Designing a minibinder against a Pseudomonas GFA family protein

Target, a GFA family protein from Pseudomonas: MDTAPLGPRHGHCLCGAVRFRATPLSRAMSVCHCSLCRRWAGGVGMAVACDPALQLDDDSALGVYRSSEWGERVFCRACGSSLFWRARDGSALMVSAQAFDDSSVFELTLEIFVDDQPCNYAFAQSTRRLTAAQTLATFATRDQQTP

Starting binder: GSLLTYLKAAVSTAYGIYKNLSGEERKKLEKEAKKMTEEEFKKFLKDNYGVDEDDDEEILIFILIMLMAMMALQ

Structure prediction before any mutation:
């Protein structure tokens, strides 16, 4: 596995009205199978975790849906491309993997909420797979995990 | 560097949300986390989550799972 830093990478929405640069934290691409991510993506929620210092050429075409008290989903108002999920406090940024100009550098390594995955698709890659409960358990501290 | 600072803030935010802390309590936690050295942060992960502080791949995987879970919790 290539562990060299990727540096800032370019991407854009379908129509080009939103153009961005984001710096991936790693080459890992992750999939969330929860119904919210599937509905928002119109498919499967493929995500690359990035440094939250997102750079945009022009933000005039951005649409924002505040999906919760602390998170929001960002899309292109002109073409509808689902582009980013970000924490409203600026602490986290997830970029739709396929919005990058060359998404082939990313490797599918993690699938979460696999128990919410419909039966009509699957990925061929060997990945780490977590159910919703296993995913949420990562927030539990060691004191909470003891018998 | 700035990546470490980001990772500390993101983990602190996820932890605060899971613990159902108020917005002010979460801001305090994030502020304390940003002041941690790399060694302190790795110790925090080990002490609170059992993540092996000497296994950089395990640390990365754990952080990615937490960030993905933040997105999925809406």

All structures and outcomes here are computational predictions, judged at the binding interface, and none is measured.

1. Problem: What happens when the starting binder takes Tyr18 to Glu in helix 1, Glu30 to Arg in helix 2 and Leu64 to Glu in helix 4? Solution: Binding is predicted to improve, and this becomes the working design. Glu30 sat near the target's Asp89, a like charge, whereas Arg30 forms a salt bridge with it. Leu64 made little contact, but Glu64 hydrogen-bonds to target Ser26. Glu18 rests against target Phe139 and Ala140, as tyrosine did. Charge complementarity and the new hydrogen bond plausibly help, though their shares cannot be separated.

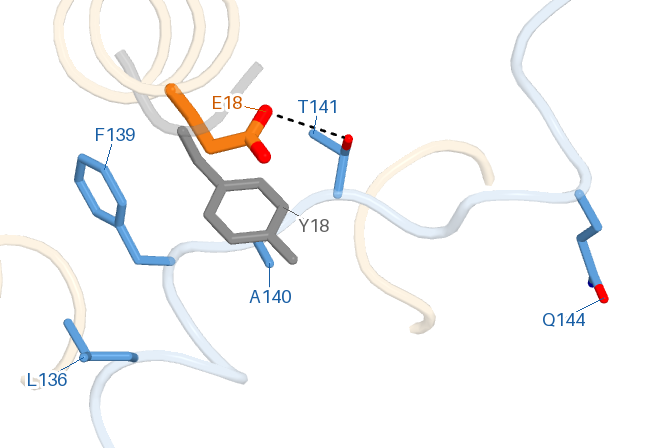
Tyr18 to Glu near target Phe139, Ala140 and Thr141, with the old side chain gray, the new one orange and target residues blue. In every panel, a dashed line is a polar contact in that particular model; some don't hold up in repeat predictions, and the text doesn't count them.

2. Problem: How does the working design respond to Tyr49 to His in helix 3, with Met68 to Ala and Met70 to Phe in helix 4? Solution: Affinity is expected to fall sharply, so the edits are dropped. Met68 lay against target Ser30, Val31, Cys32, Met94 and Ile112, a patch that alanine probably leaves underfilled. His49 trades packing on target Ala140 and Thr141 for a hydrogen bond to the Ala140 backbone. Phe70 keeps target Trp85 and reaches Trp70 and Ala87, but leaves Phe139.

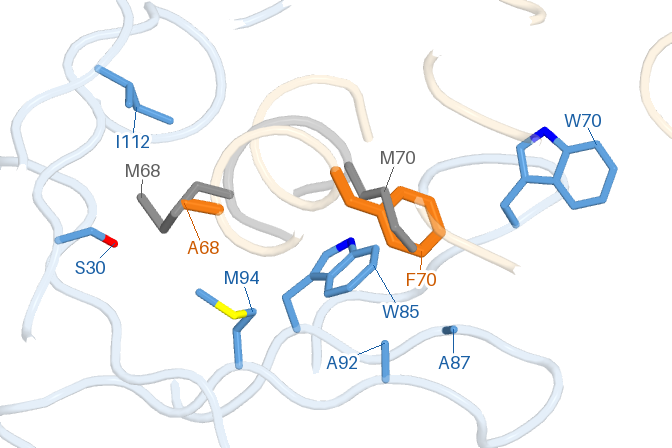
Met68 to Ala and Met70 to Phe, with target Ser30, Trp70, Trp85, Met94 and Ile112.

3. Problem: What follows from Glu18 to Tyr, Arg30 to Lys and, in helix 4, Ile61 to Glu? Solution: This design is inferior by the score and is set aside. Lys30 hydrogen-bonds to the backbone of target Asp89 in place of arginine's salt bridge, while Glu61 replaces packing on target Arg128 with a salt bridge. Tyr18 keeps the same neighbors, but binder Lys19 loses target Thr141. The new charge pair apparently does not offset the losses.

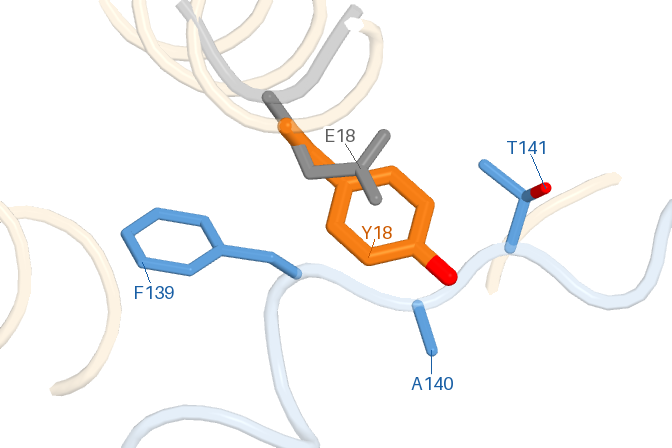
Glu18 to Tyr beside target Phe139, Ala140 and Thr141.

4. Problem: What is the effect of Ala14 to Leu in helix 1, Arg30 to Lys and Tyr49 to Phe? Solution: The set is predicted to impair binding severely and is not kept. Lys30 preserves the salt bridge this time. Ala14 nestled against target Phe139, yet leucine finds no stable partner. Phe49, lacking the hydroxyl, moves from target Ala140 and Thr141 to Phe139, which binder Ile17 and Met70 let go. Disturbed packing around that ring may be the cost.

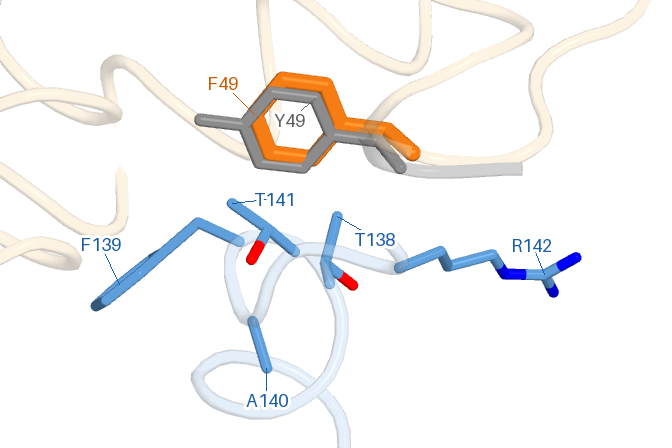
Tyr49 to Phe along the target stretch from Thr138 to Arg142.

5. Problem: How does the binder fare with Ala10 to Gly and Ile17 to Lys in helix 1, plus Met70 to Phe? Solution: Much weaker binding is predicted, and the working design stands. Ile17 spanned target Trp70 and Phe139, while lysine keeps only Trp70. Gly10 gains a backbone hydrogen bond to target Ser91, and Phe70 adds target Trp70, Ala87 and Ala92. However, binder Met71 and Gln74 lose contacts, suggesting that the bulkier ring may unsettle the binder's tail.

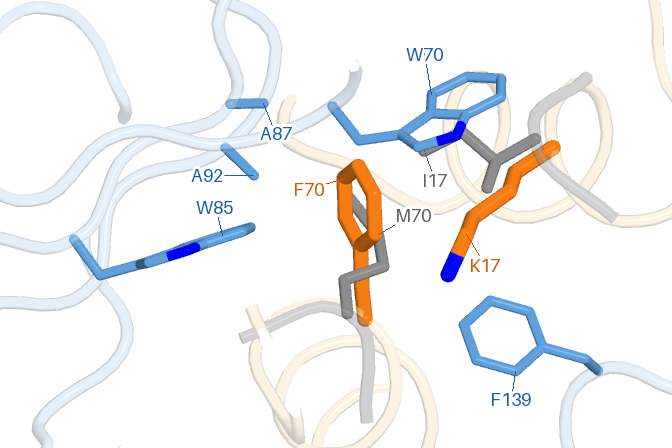
Met70 to Phe and Ile17 to Lys among target Trp70, Trp85, Ala87, Ala92 and Phe139.

6. Problem: What do Phe62 to Leu, Glu64 to Lys and Ala69 to Val, all in helix 4, do together? Solution: They are predicted to be very harmful and are discarded. The complex cannot be modelled with confidence, so the new contacts are unknown. The original residues met target Thr138, Ser26 and Phe139, respectively. A lost ring, a reversed charge or a branched side chain in a close fit could each contribute.

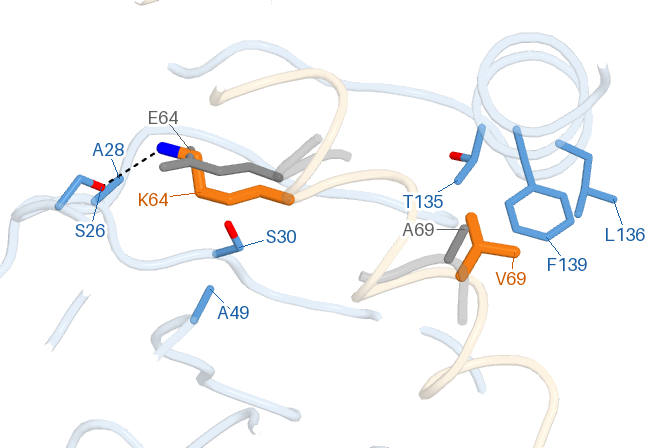
Glu64 to Lys and Ala69 to Val, with target Ser26, Ala28, Thr135 and Phe139.

7. Problem: What comes of Tyr6 to Lys in helix 1, with Met66 to Leu and Leu67 to Met in helix 4? Solution: The edits are expected to enhance affinity, and all enter the working design. Lys6 forms a salt bridge with target Asp51, replacing tyrosine's hydrogen bond and packing. Leu66 settles against target Phe139, which methionine only grazed. Met67 reaches target Ala49, Ala92 and Met94, where leucine made little contact. Its longer, flexible chain seems suited to that hydrophobic patch, though no edit is tested alone.

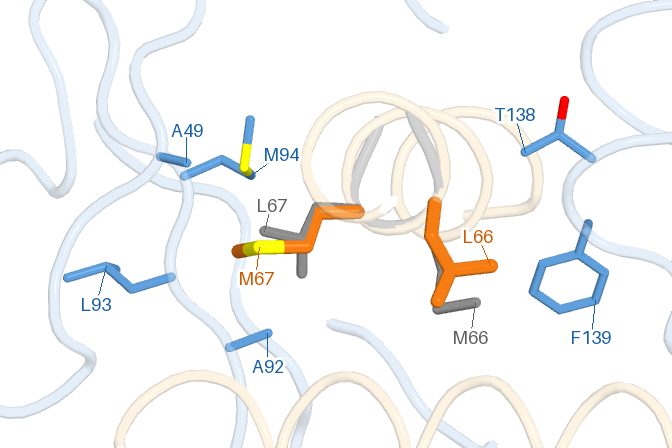
Leu67 to Met and Met66 to Leu, with target Ala49, Ala92, Met94 and Phe139.

8. Problem: How does Arg26 to Lys in helix 2, together with Tyr49 to Phe and Ile61 to Glu, compare with this working design? Solution: Predicted binding weakens, so nothing carries forward. Arg26 only brushed target Glu69, and lysine has no consistent partner. Phe49 exchanges target Ala140 for Phe139, and Glu61 again pairs with target Arg128. An exposed salt bridge competes with water and may be worth less than isoleucine's packing.

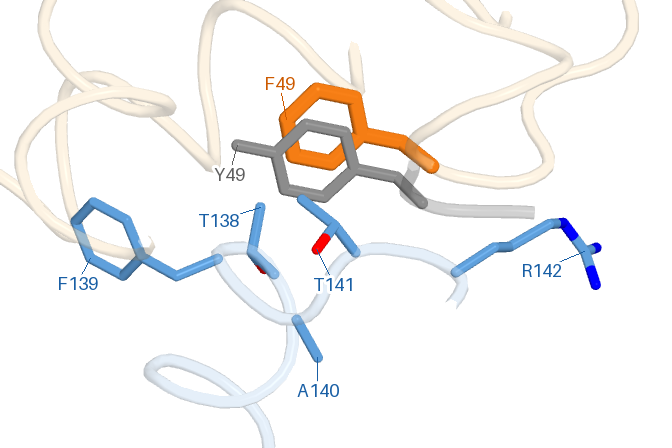
Tyr49 to Phe near target Phe139, Ala140 and Thr141.

9. Problem: What if Tyr49 to Phe and Ile61 to Glu come with Leu3 to Pro in helix 1? Solution: By the score, this design is also inferior, and it is dropped. Proline largely gives up leucine's hydrophobic contact with target Leu25. Phe49 holds only target Thr141, while Glu61 keeps its salt bridge to Arg128. The edits shared with design 8 are natural suspects, but proline may contribute.

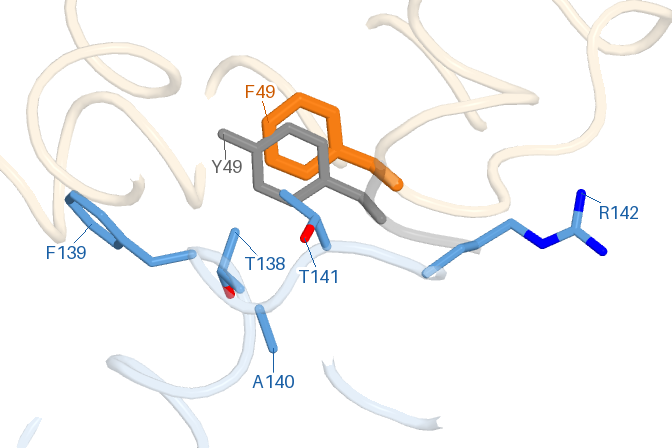
Tyr49 to Phe with target Thr138, Ala140 and Thr141.

10. Problem: What results from Arg26 to Lys, Tyr49 to Phe and Ala69 to Gly? Solution: A large drop in affinity is expected, leaving the working design unchanged. Lys26 again lacks a partner, and Phe49 swaps target Thr141 for Phe139. Gly69 loses the methyl group that met target Phe139, and glycine also favors helices less. The steeper decline than in design 8 points toward this edit, although the designs also differ at position 61.

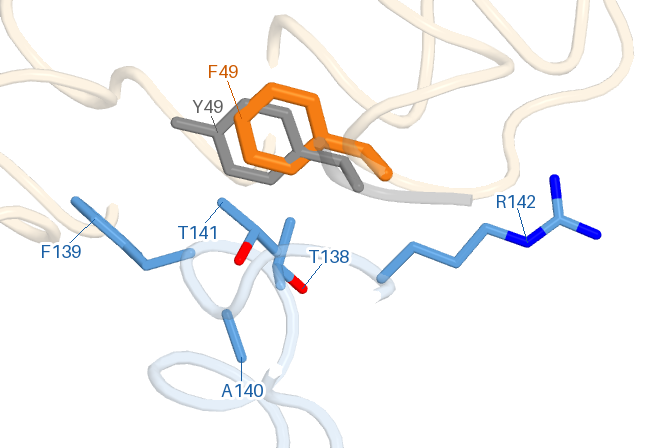
Tyr49 to Phe beside target Phe139, Ala140, Thr141 and Arg142.

11. Problem: What happens on combining Glu18 to Tyr, Arg30 to Glu and Met67 to Leu? Solution: These reversions are predicted to weaken binding greatly and are rejected. Glu30 once more faces target Asp89 with a like charge. Leu67 retains target Met94 but loses Ala49 and Ala92. Tyr18 keeps its partners while binder Lys19 releases target Thr141, as in design 3. Repulsion and thinner packing likely add up.

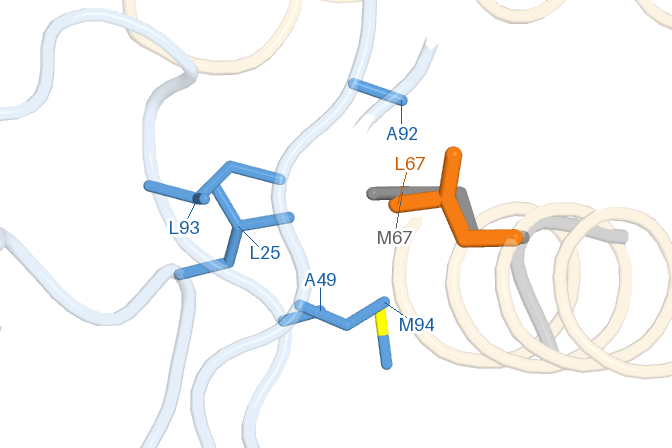
Met67 to Leu with target Ala49, Ala92 and Met94.

12. Problem: How do Ile17 to Leu, Leu66 to Arg and, in helix 4, Met71 to Lys affect the complex? Solution: The design is far inferior by the score and is not adopted. Met71 lay among target Ala47, Trp85 and Met94. Lysine loses Ala47 and brings a positive charge near target Arg73, probably a poor match for this hydrophobic site. Leu17 loses target Phe139, while Arg66 keeps it and adds a hydrogen bond to the Thr138 backbone.

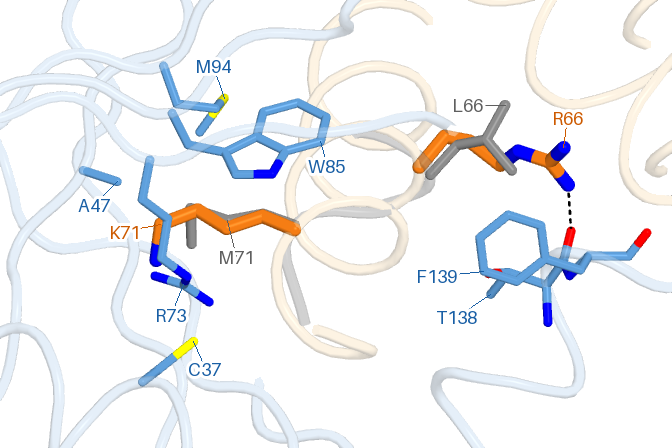
Met71 to Lys and Leu66 to Arg, with target Arg73, Trp85, Met94, Thr138 and Phe139.

13. Problem: What does Ala9 to Asn in helix 1 do alongside Tyr49 to Phe and Ile61 to Glu? Solution: Together they are predicted to impair binding heavily, and they are dropped. Asn9 loosens alanine's contact with target Ser91, and Phe49 only skims the stretch around target Phe139. Glu61 both touches and pairs with target Arg128. The larger loss than in designs 8 and 9 may reflect asparagine's poor fit in a helix.

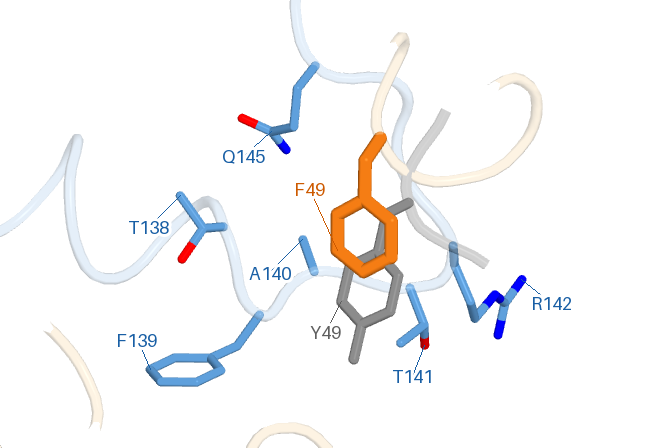
Tyr49 to Phe near target Thr138, Phe139, Thr141 and Gln145.

14. Problem: What is the outcome of Ala14 to Arg, Glu18 to Ile and Phe62 to Trp? Solution: Expected affinity is much reduced, so the working design stays. Arg14 and Ile18 still touch target Phe139, though Ile18 loses Ala140, and Trp62 still meets Thr138. But the binder shifts, breaking the Lys6 salt bridge to target Asp51 and the Thr13 hydrogen bond to target Asp89. The added bulk may push helix 1 out of place.

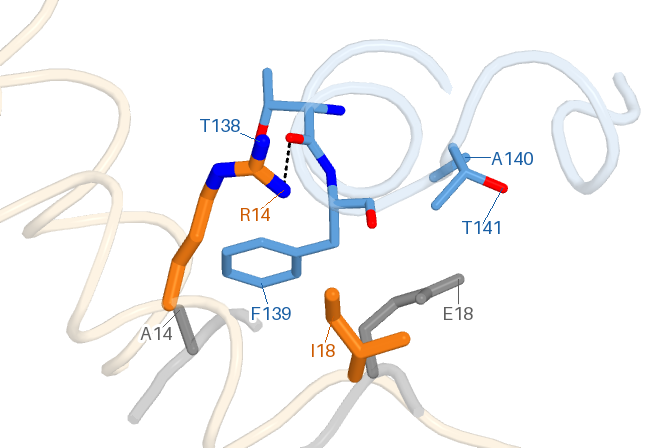
Glu18 to Ile and Ala14 to Arg beside target Thr138, Phe139 and Ala140.

15. Problem: How does helix 4 respond to Glu64 to Ala, Ile65 to Met and Ala72 to Val? Solution: The combination is predicted to be harmful and is left behind. Ala64 cannot hydrogen-bond to target Ser26. Met65 keeps target Leu110 but exchanges Leu130 and Thr138 for Arg128. Val72 adds target Cys34 to its Phe113 contact, yet binder Met68 and Met71 each lose ground, perhaps through crowding.

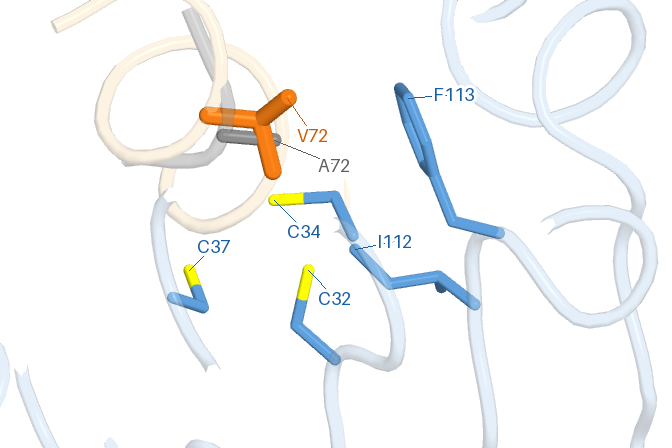
Ala72 to Val near target Cys32, Cys34 and Phe113.

16. Problem: What follows from Ile17 to Thr, Phe62 to Tyr and, in helix 3, Lys46 to Leu? Solution: Binding is predicted to weaken markedly, and the edits are discarded. Thr17 still meets target Trp70 and Phe139, position 46 remains marginal beside target Arg142, and Tyr62 adds a hydrogen bond to the target's Thr138 backbone. These contacts do not explain so large a loss, though binder Ala9 and Thr13 do lose target Ser91 and Asp89, respectively.

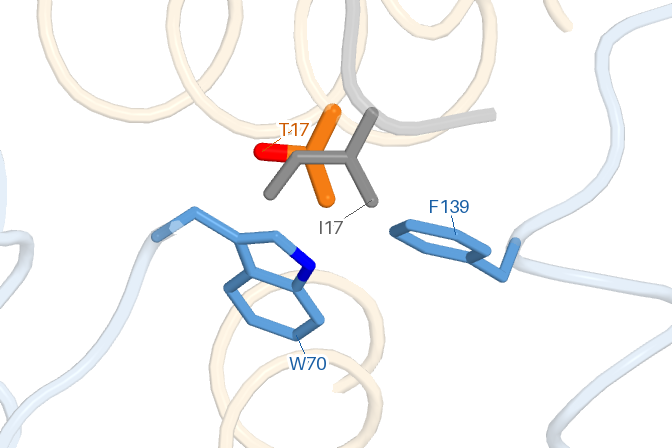
Ile17 to Thr with target Trp70 and Phe139.

17. Problem: How does a design with Ile17 to Phe, Ala69 to Trp and Met71 to Ser fare? Solution: The edits are expected to reduce affinity substantially and are not retained. Phe17 keeps target Trp70 but loses Phe139. Ser71 stays by target Trp85 but is too short to reach Ala47 and Met94. Trp69 adds target Thr135 and Leu136, while binder Leu73 loses Leu136 and Ala14 loses Phe139, so the large ring may simply displace its neighbors.

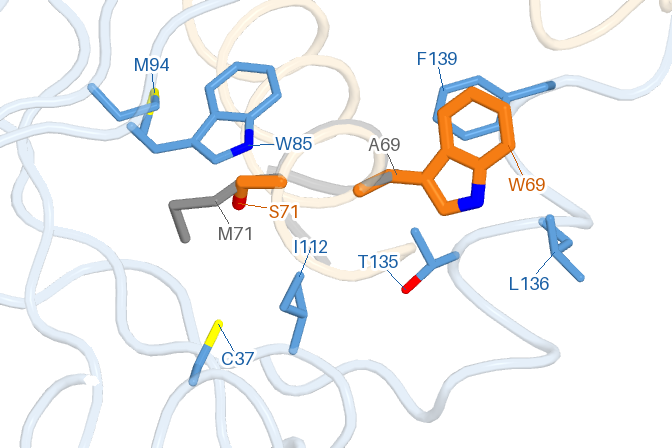
Met71 to Ser and Ala69 to Trp, with target Trp85, Met94, Leu136 and Phe139.

18. Problem: What comes of Arg26 to Ile, Met71 to Asp and, at the binder's C-terminus, Gln74 to Asn? Solution: A severe impairment of binding is predicted, so the working design holds. No reliable arrangement of the complex emerges. Arg26 contributed little contact, but Met71 filled a hydrophobic site where aspartate would likely be costly to bury. Gln74 touched target Leu36 and Ser67 and hydrogen-bonded to Arg73, which shorter asparagine might not manage.

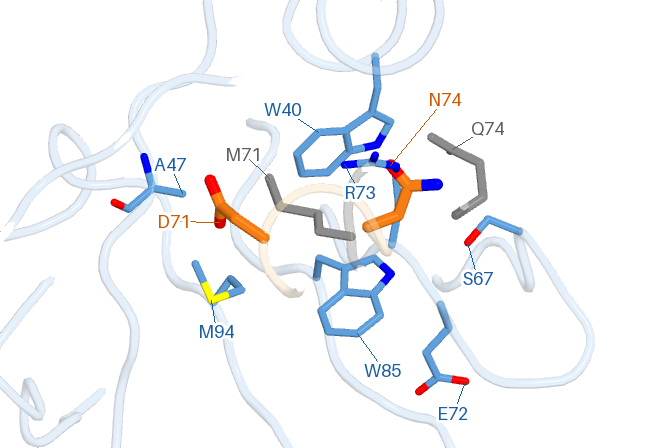
Met71 to Asp and Gln74 to Asn, laid onto the earlier design's pose, with target Ala47, Ser67, Arg73, Trp85 and Met94.

19. Problem: What is the effect of Glu18 to His, Phe62 to Ser and Gln74 to Gly? Solution: This design is inferior by the score and is not kept. His18 retains its packing and adds a hydrogen bond to the target's Phe139 backbone, but Ser62 scarcely reaches target Thr138. Gly74 preserves the backbone hydrogen bonds to target Ser67, Ser68 and Trp85 while losing glutamine's side-chain contacts. That surviving anchor may limit the damage.

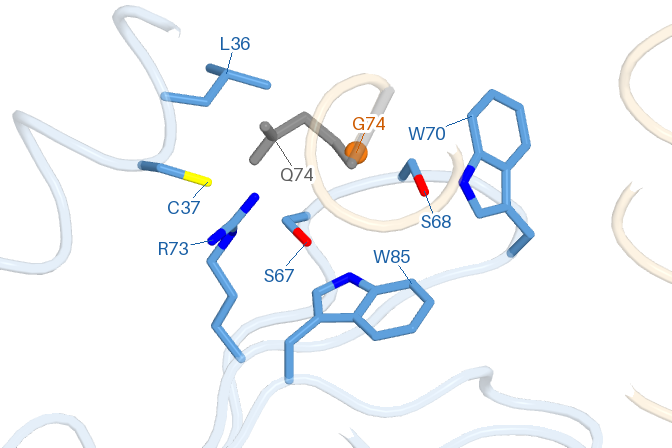
Gln74 to Gly among target Leu36, Ser67, Ser68, Arg73 and Trp85.

The best overall is design 7, which is far superior to the start by the score and has a confidently predicted interface. It carries Tyr6 to Lys, Tyr18 to Glu, Glu30 to Arg, Leu64 to Glu, Met66 to Leu and Leu67 to Met.

Final binder: GSLLTKLKAAVSTAYGIEKNLSGEERKKLRKEAKKMTEEEFKKFLKDNYGVDEDDDEEILIFIEILMMAMMALQ

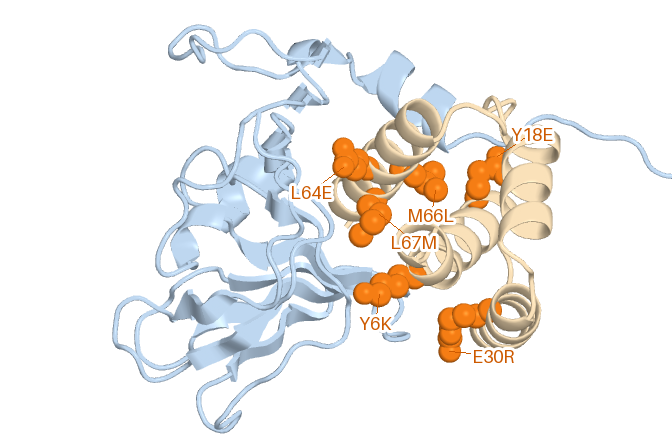
The whole final complex, with the target pale blue, the binder pale orange and side chains that differ from the start as orange spheres.

The predictions favor a hydrophobic helix 4 as the core of the interface. Binder Met67, Met68 and Met71 supply long, flexible side chains around target Met94, and Ile65 covers target Leu110 and Leu130. Target Phe139 is best surrounded by small binder residues at 14 and 69 and aliphatic ones at 17, 66 and 73. Binder Tyr49 and Phe62 lie along the same target stretch, and Gln74 anchors the tail.

Around that core, the predictions favor positive side chains at binder positions 6 and 30, facing target Asp51 and Asp89, and a hydrogen-bonding glutamate at 64 for target Ser26. They disfavor designs with an acid at 30 or 61, a charged or small polar residue at 71, shorter side chains at 67 or 68, extra bulk at 14 or 69, or replacements for Ile17 and Tyr49. Because every edit came in a group, these preferences for individual positions remain inferences.